# Reading the interface of a minibinder against a WD40 protein

The target is the anaphase-promoting complex subunit 4 WD40 domain-containing protein of Aegilops tauschii subsp. strangulata, possibly just one domain of it. Its binding site consists mainly of strands and loops, and the binder is a 79-residue miniprotein.

Target sequence: MRPISATLNSREGWIQLKSGRNQSCLLTHKKVHSVKVISGKKWFVAGTSDGVIHVYNYDNRIQKLRSFRAASDCFITSMAVNPTRSYVLSSAYHDIKLWDWSKGWECTKSFVQEHTDTVSQVAFNPMDTNILCFR

Starting binder: LKFSKNFTMEADFDEEEGVWVVTVALGDEVYVFDTSKEDYEEFEEALKKLDVQVEELDGILYFVNKDGEILALDLNAQQ

Computed backbone of the complex, before any changes:
Amino acid sequence: MRPISATLNSREGWIQLKSGRNQSCLLTHKKVHSVKVISGKKWFVAGTSDGVIHVYNYDNRIQKLRSFRAASDCFITSMAVNPTRSYVLSSAYHDIKLWDWSKGWECTKSFVQEHTDTVSQVAFNPMDTNILCFR
Amino acid sequence: LKFSKNFTMEADFDEEEGVWVVTVALGDEVYVFDTSKEDYEEFEEALKKLDVQVEELDGILYFVNKDGEILALDLNAQQ
Repeated sequence: MRPISATLNSREGWIQLKSGRNQSCLLTHKKVHSVKVISGKKWFVAGTSDGVIHVYNYDNRIQKLRSFRAASDCFITSMAVNPTRSYVLSSAYHDIKLWDWSKGWECTKSFVQEHTDTVSQVAFNPMDTNILCFR
Repeated sequence: LKFSKNFTMEADFDEEEGVWVVTVALGDEVYVFDTSKEDYEEFEEALKKLDVQVEELDGILYFVNKDGEILALDLNAQQ
């Protein structure tokens, strides 16, 4: 049974989006805490509760390209994609790591925030993409 | 339907295809789809100011705000 316009009594704000390509649901078997799209490569990345980053291609059919362990014993809390380079940042608990997909997803930098607070967000500065922000 | 605030969503504009590519992570499931610029802008505007909850049922994602406004996306729809 397809969804119908189950409209509200007063003001209808219903919007139906239409997909222009094959869409998919994929099952990672672990809770996904962060997703990011790398549209220049036709990829998306998902960070899961077991500390793994999964990389998928979405150009035609969703295909898993690889997975790699980004953290031990903790979940990936946040990720960021560098807009001009081949870098992804990830955070898990107190660890922040920089991954370079042009080098086979090598971890090229690792930072430990020694505060008691968990790193909840990472980002690249949009005005200077060599600058990392986290909180 | 049980709606959840425990989801994450991200989008990026694919300049080659001229569409927004959107991912929605709900538990261990990840939904990926594309949409036009006009539809995405309307979608994003509707979500920015609202306490949105999400539910999936039979291949349809429902996004519901606190005012009961519903955005439905049929992931199985043919073009």

All structures and outcomes here come from computation, and none was measured in an experiment. Each candidate is compared with the baseline, the best design up to that point. Target residues are labelled as such, and all others belong to the binder.

## The third strand and its surroundings

Q: What happens with aspartate in place of Val32 and glycine in place of Ala46?

A: Predicted affinity falls sharply. Val32, on the third strand, rests against target Phe44 and Ile62, while Ala46 only grazes target Ile15. The candidate has no reliable pose. A charge beside nonpolar groups may be costly, and glycine may loosen the helix at position 46.

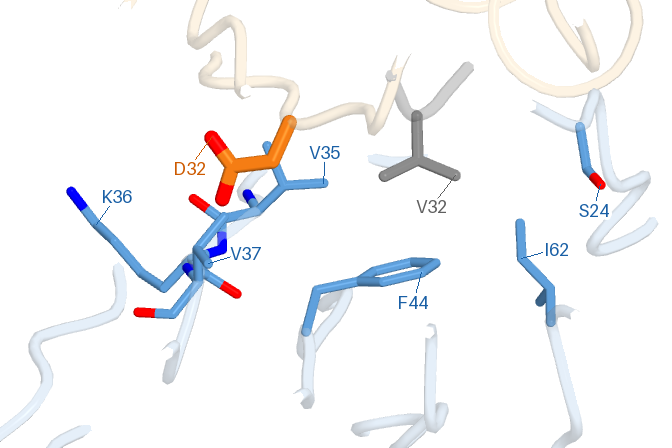
Aspartate in place of Val32, overlaid on the earlier pose near target Phe44 and Ile62, with the old side chain gray, the new one orange and target residues blue. In every panel, a dashed line is a polar contact in that particular model; the text counts only contacts that most of the models share.

Q: What about aspartate in place of Glu16 and tyrosine in place of Val32?

A: This candidate ranks far lower and cannot be placed with confidence. Shortening loop residue Glu16 may strain its salt bridge to target Lys42, while tyrosine brings a polar hydroxyl toward a nonpolar patch. Either edit could be responsible.

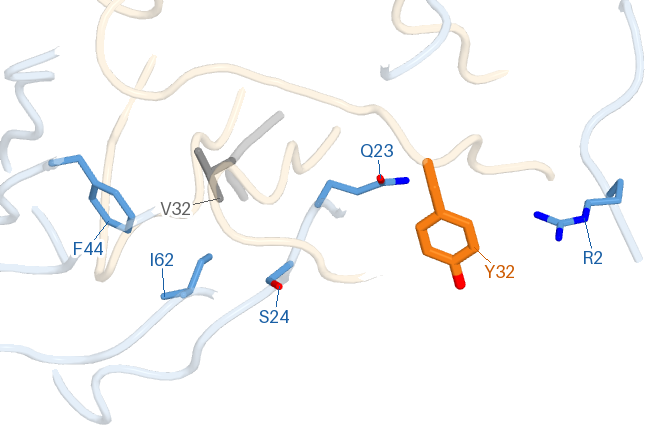
Tyrosine in place of Val32, overlaid on the earlier pose near target Phe44 and Ile62.

Q: How does serine in place of Ala72 fare?

A: Predicted affinity is essentially unchanged, so the baseline stays. This sixth-strand position stops packing against target Trp14 but extends its backbone hydrogen bonding from target Ile15 to target Gln16 and Leu17. The gain and loss may offset each other.

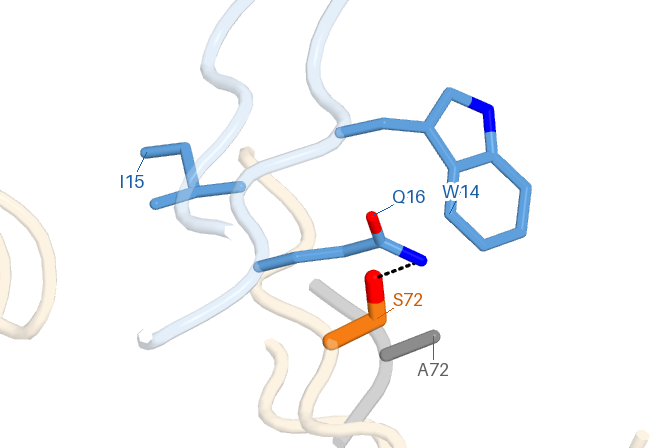
Serine in place of Ala72, beside target Trp14, Ile15 and Gln16.

Q: What follows from asparagine in place of Thr23 and lysine in place of Ile70?

A: The modelled interaction gets much weaker, with no dependable pose. In the baseline, Thr23 touches target Val35, and Ile70 lies against target Trp14. Both edits put more polar groups at hydrophobic contacts, a plausible cost.

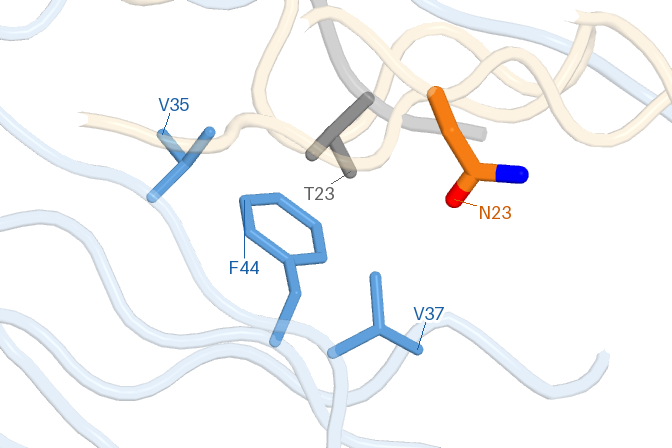
Asparagine in place of Thr23, overlaid on the earlier pose near target Val35, Val37 and Phe44.

Q: What do histidine in place of Ala77 and asparagine in place of Gln79 do?

A: The candidate ranks about level and is not kept. His77 gains a contact with target Asn22, while position 79 loses its hydrogen bond to the backbone of target Ser19 and its packing against target Gly20. The binder's tail seems to trade one foothold for another.

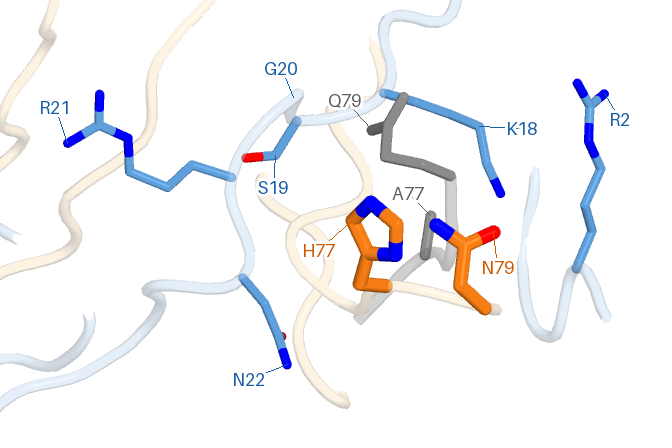
Histidine in place of Ala77 and asparagine in place of Gln79, near target Ser19, Gly20 and Asn22.

Q: What is the effect of tyrosine in place of Val30?

A: It makes a far poorer predicted binder. Val30 pairs its backbone with target Leu26 and nestles against that residue and target Phe44. No convincing pose remains after this single edit, suggesting that a large ring fits poorly here.

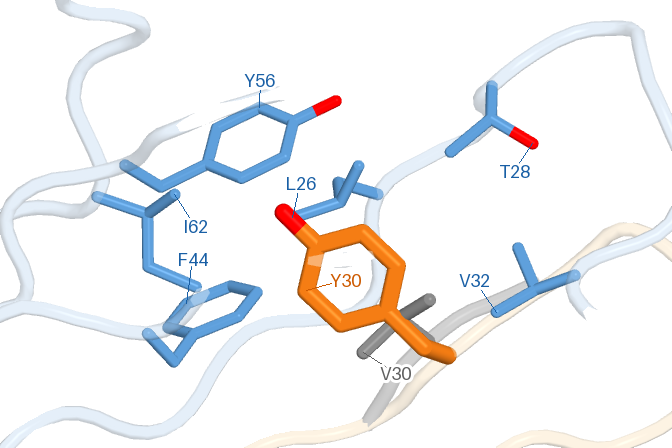
Tyrosine in place of Val30, overlaid on the earlier pose near target Leu26 and Phe44.

## The acidic first strand and the nonpolar contacts

Q: How do proline in place of Asp12 and methionine in place of Asp14 fare?

A: Predicted affinity falls steeply, and the pose becomes uncertain. Asp12 hydrogen-bonds to target Ser39, and Asp14 forms a salt bridge with target Lys42. Neither new side chain can do the same, and proline may also distort the strand.

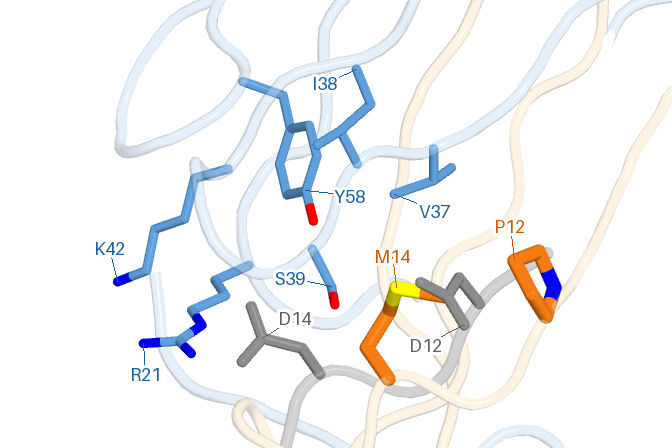
Proline in place of Asp12 and methionine in place of Asp14, near target Val37, Ser39 and Lys42.

Q: What happens with tryptophan in place of Val30 and leucine in place of Gln79?

A: The candidate ranks much lower and lacks a trustworthy pose. Crowding near target Leu26 and Phe44 would fit the tyrosine result at position 30, although the tail edit may contribute.

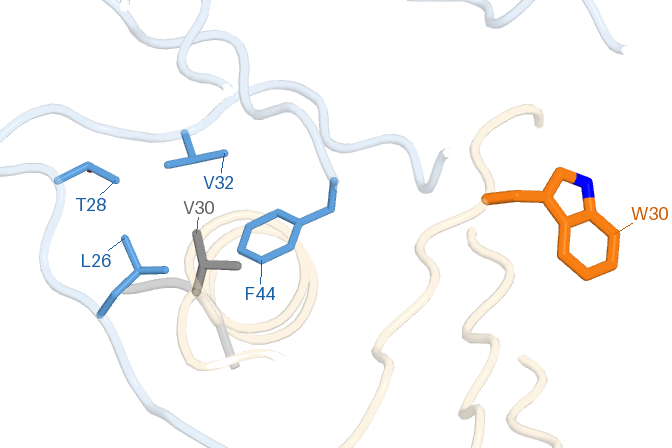
Tryptophan in place of Val30, overlaid on the earlier pose near target Leu26 and Phe44.

Q: What does aspartate in place of Glu10 do?

A: Predicted affinity rises greatly, and this becomes the baseline. Asp10 keeps the packing against target Val35 and Lys36 and the salt bridge to the latter, and adds a hydrogen bond to the backbone of target Val37. Thr8 now meets target Ser34, and Thr23 reaches target Val37. An acid shorter by one methylene may let the strands sit closer.

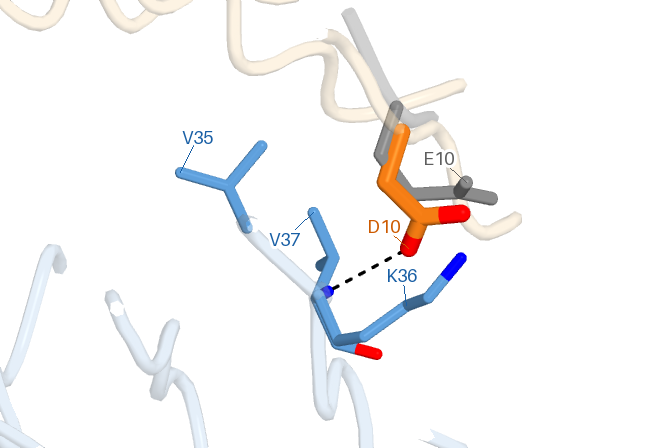
Aspartate in place of Glu10, beside target Val35, Lys36 and Val37.

Q: And threonine in place of Asp12?

A: The modelled interaction gets weaker. Threonine still touches target Val37 and Ser39, but the hydrogen bonds to that serine's backbone and side chain disappear. The carboxylate apparently supplies something that packing alone cannot.

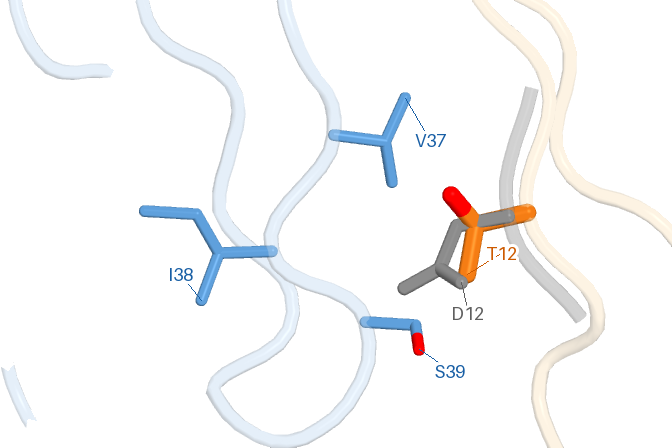
Threonine in place of Asp12, beside target Val37, Ile38 and Ser39.

Q: What comes of leucine in place of Glu45 and tyrosine in place of Leu71?

A: This is a poorer predicted binder. Position 45 has no lasting target contact in either form. Position 71 loses its packing against target Ile15, the binder shifts, and Leu73 leaves target Leu17. New contacts with target Arg11 and Trp14 seem not to compensate.

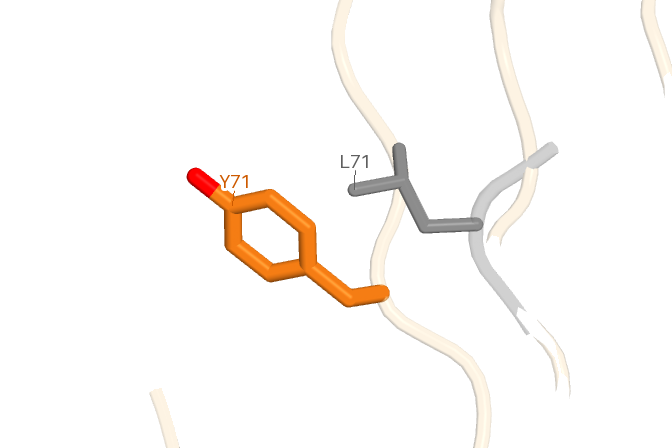
Tyrosine in place of Leu71, with the old binder overlaid on the new pose and no target residue near enough to draw.

Q: How do asparagine in place of Val32 and valine in place of Ile60 compare with the baseline?

A: They rank far lower, with no credible pose. Ile60 makes no steady target contact in this baseline, whereas Val32 lies against target Phe44 and Ile62. Polarity at position 32 is again a likely cause, though it is not isolated.

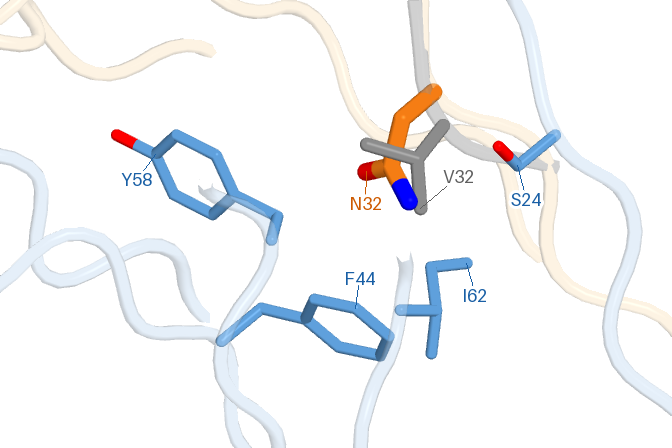
Asparagine in place of Val32, overlaid on the earlier pose near target Phe44, Tyr58 and Ile62.

## The second, third and sixth strands

Q: What happens with lysine in place of Glu29 and isoleucine in place of Glu69?

A: The modelled interaction gets stronger, and both edits join Asp10 in the baseline. Position 29 moves its contact from target Leu27 to target Leu26, and the neighbouring backbone hydrogen bonds change partners. Position 69 leaves target Asn9 for target Trp14, whose ring plausibly suits isoleucine. Neither edit can be credited alone.

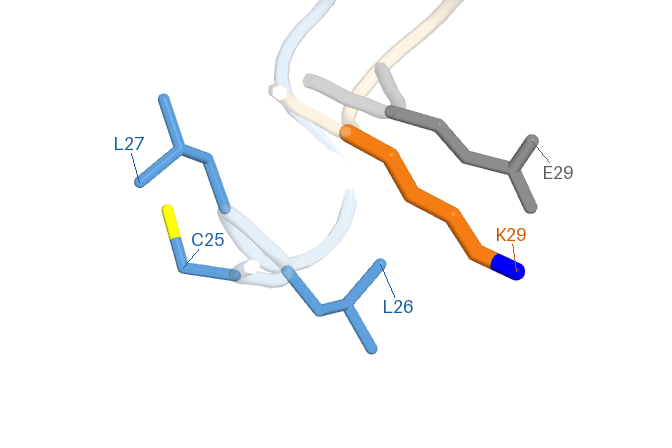
Lysine in place of Glu29, beside target Cys25, Leu26 and Leu27.

Q: What about tryptophan in place of Val32 and glutamine in place of Ala72?

A: Predicted affinity holds roughly steady, and the baseline stands. In a shifted pose, Trp32 retains contact with target Phe44, Tyr58 and Ile62 and also packs against target Asn22 and Gln23. Position 72 loses target Trp14. Position 32 can apparently accommodate a large, mostly nonpolar side chain, at least in this pairing.

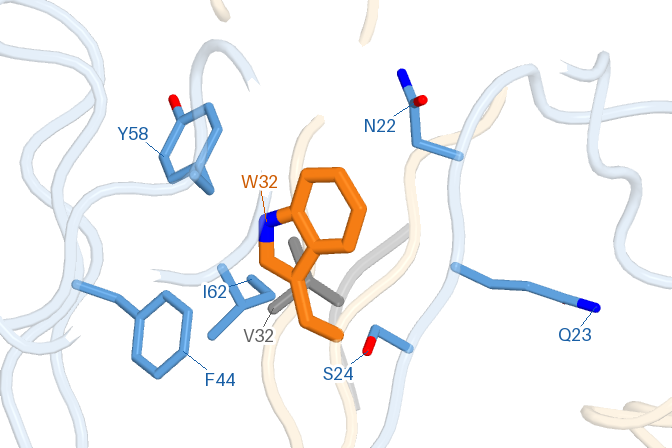
Tryptophan in place of Val32, among target Asn22, Gln23, Phe44, Tyr58 and Ile62.

Q: What follows from serine in place of Val30 and tryptophan in place of Gln79?

A: The result is a much poorer predicted binder whose placement is uncertain. In the baseline, Val30 contacts target Leu27, Val32 and Phe44, while Gln79 only brushes target Gly20. Serine is probably too small and polar for that cluster, though the bulkier tail may also matter.

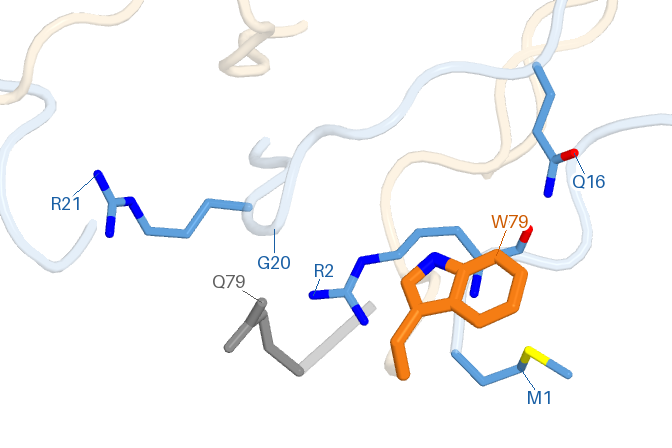
Tryptophan in place of Gln79, overlaid on the earlier pose near target Gln16, Gly20 and Arg21.

Q: How do alanine in place of Thr23 and histidine in place of Ala72 fare?

A: Predicted affinity rises, and both edits enter the baseline. His72 keeps the contact with target Trp14, adds target Gln16 and pairs its backbone with target Ile15. Ala23 retains target Val35 but gives up target Val37 and Phe44. Elsewhere, Glu17 gains a salt bridge to target Arg21. Histidine's broader surface may help, but the two edits cannot be separated.

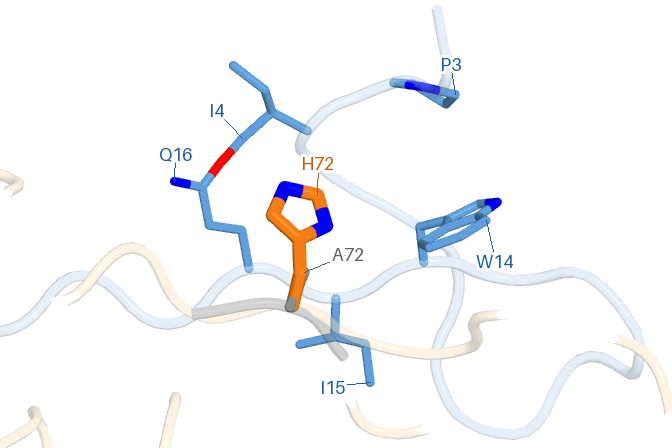
Histidine in place of Ala72, beside target Trp14, Ile15 and Gln16.

Q: What do valine in place of Lys29 and valine in place of Tyr31 do?

A: The candidate ranks lower. Lys29 rests against target Leu27, which valine hardly reaches, and position 31 exchanges target Ser24 and Cys25 for target Gln23. The binder moves, and Leu71 loses target Ile15. The shorter side chains may cover this target loop less well.

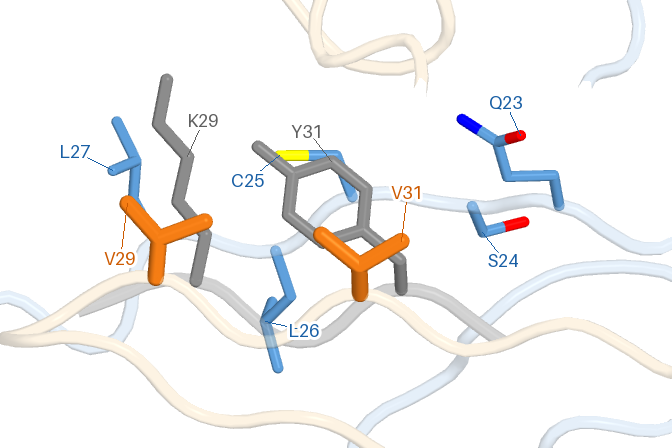
Valine in place of both Lys29 and Tyr31, along target residues Gln23 to Leu27.

## The whole interface

The best design carries Asp10, Ala23, Lys29, Ile69 and His72. It ranks far higher than the start, and its interface is predicted with confidence.

Final binder: LKFSKNFTMDADFDEEEGVWVVAVALGDKVYVFDTSKEDYEEFEEALKKLDVQVEELDGILYFVNKDGIILHLDLNAQQ

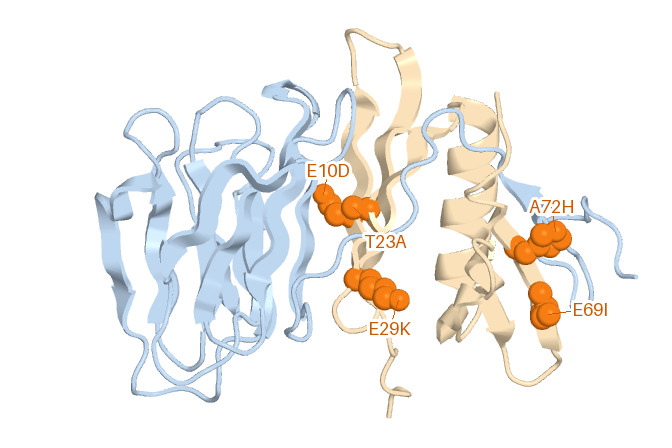
The final complex, with the target pale blue, the binder pale orange and side chains that differ from the start as orange spheres.

The predictions favor an acidic first strand: Asp10 facing target Lys36 and the backbone of target Val37, Asp12 hydrogen-bonding to target Ser39, and Asp14 pairing with target Lys42. Single edits support aspartate at positions 10 and 12, and position 10 shows that length matters even when charge stays the same.

Around target Phe44, they favor nonpolar side chains. Position 30 does best with compact valine, while position 32 appears more sensitive to polarity than to size. Along target Trp14 to Gln16, they favor hydrophobic Ile69, Ile70 and Leu71, followed by histidine at the more tolerant position 72. Support for Lys29 with Ile69, and for Ala23 with His72, applies only to each pair.

The predictions argue against aromatic residues at position 30 and against losing the hydrogen bonds of Asp12. With less certainty, because the edits come in pairs, they also disfavor serine at 30, strongly polar groups at 23, 32 or 70, tyrosine at 32 or 71, and shortening positions 29 and 31 together.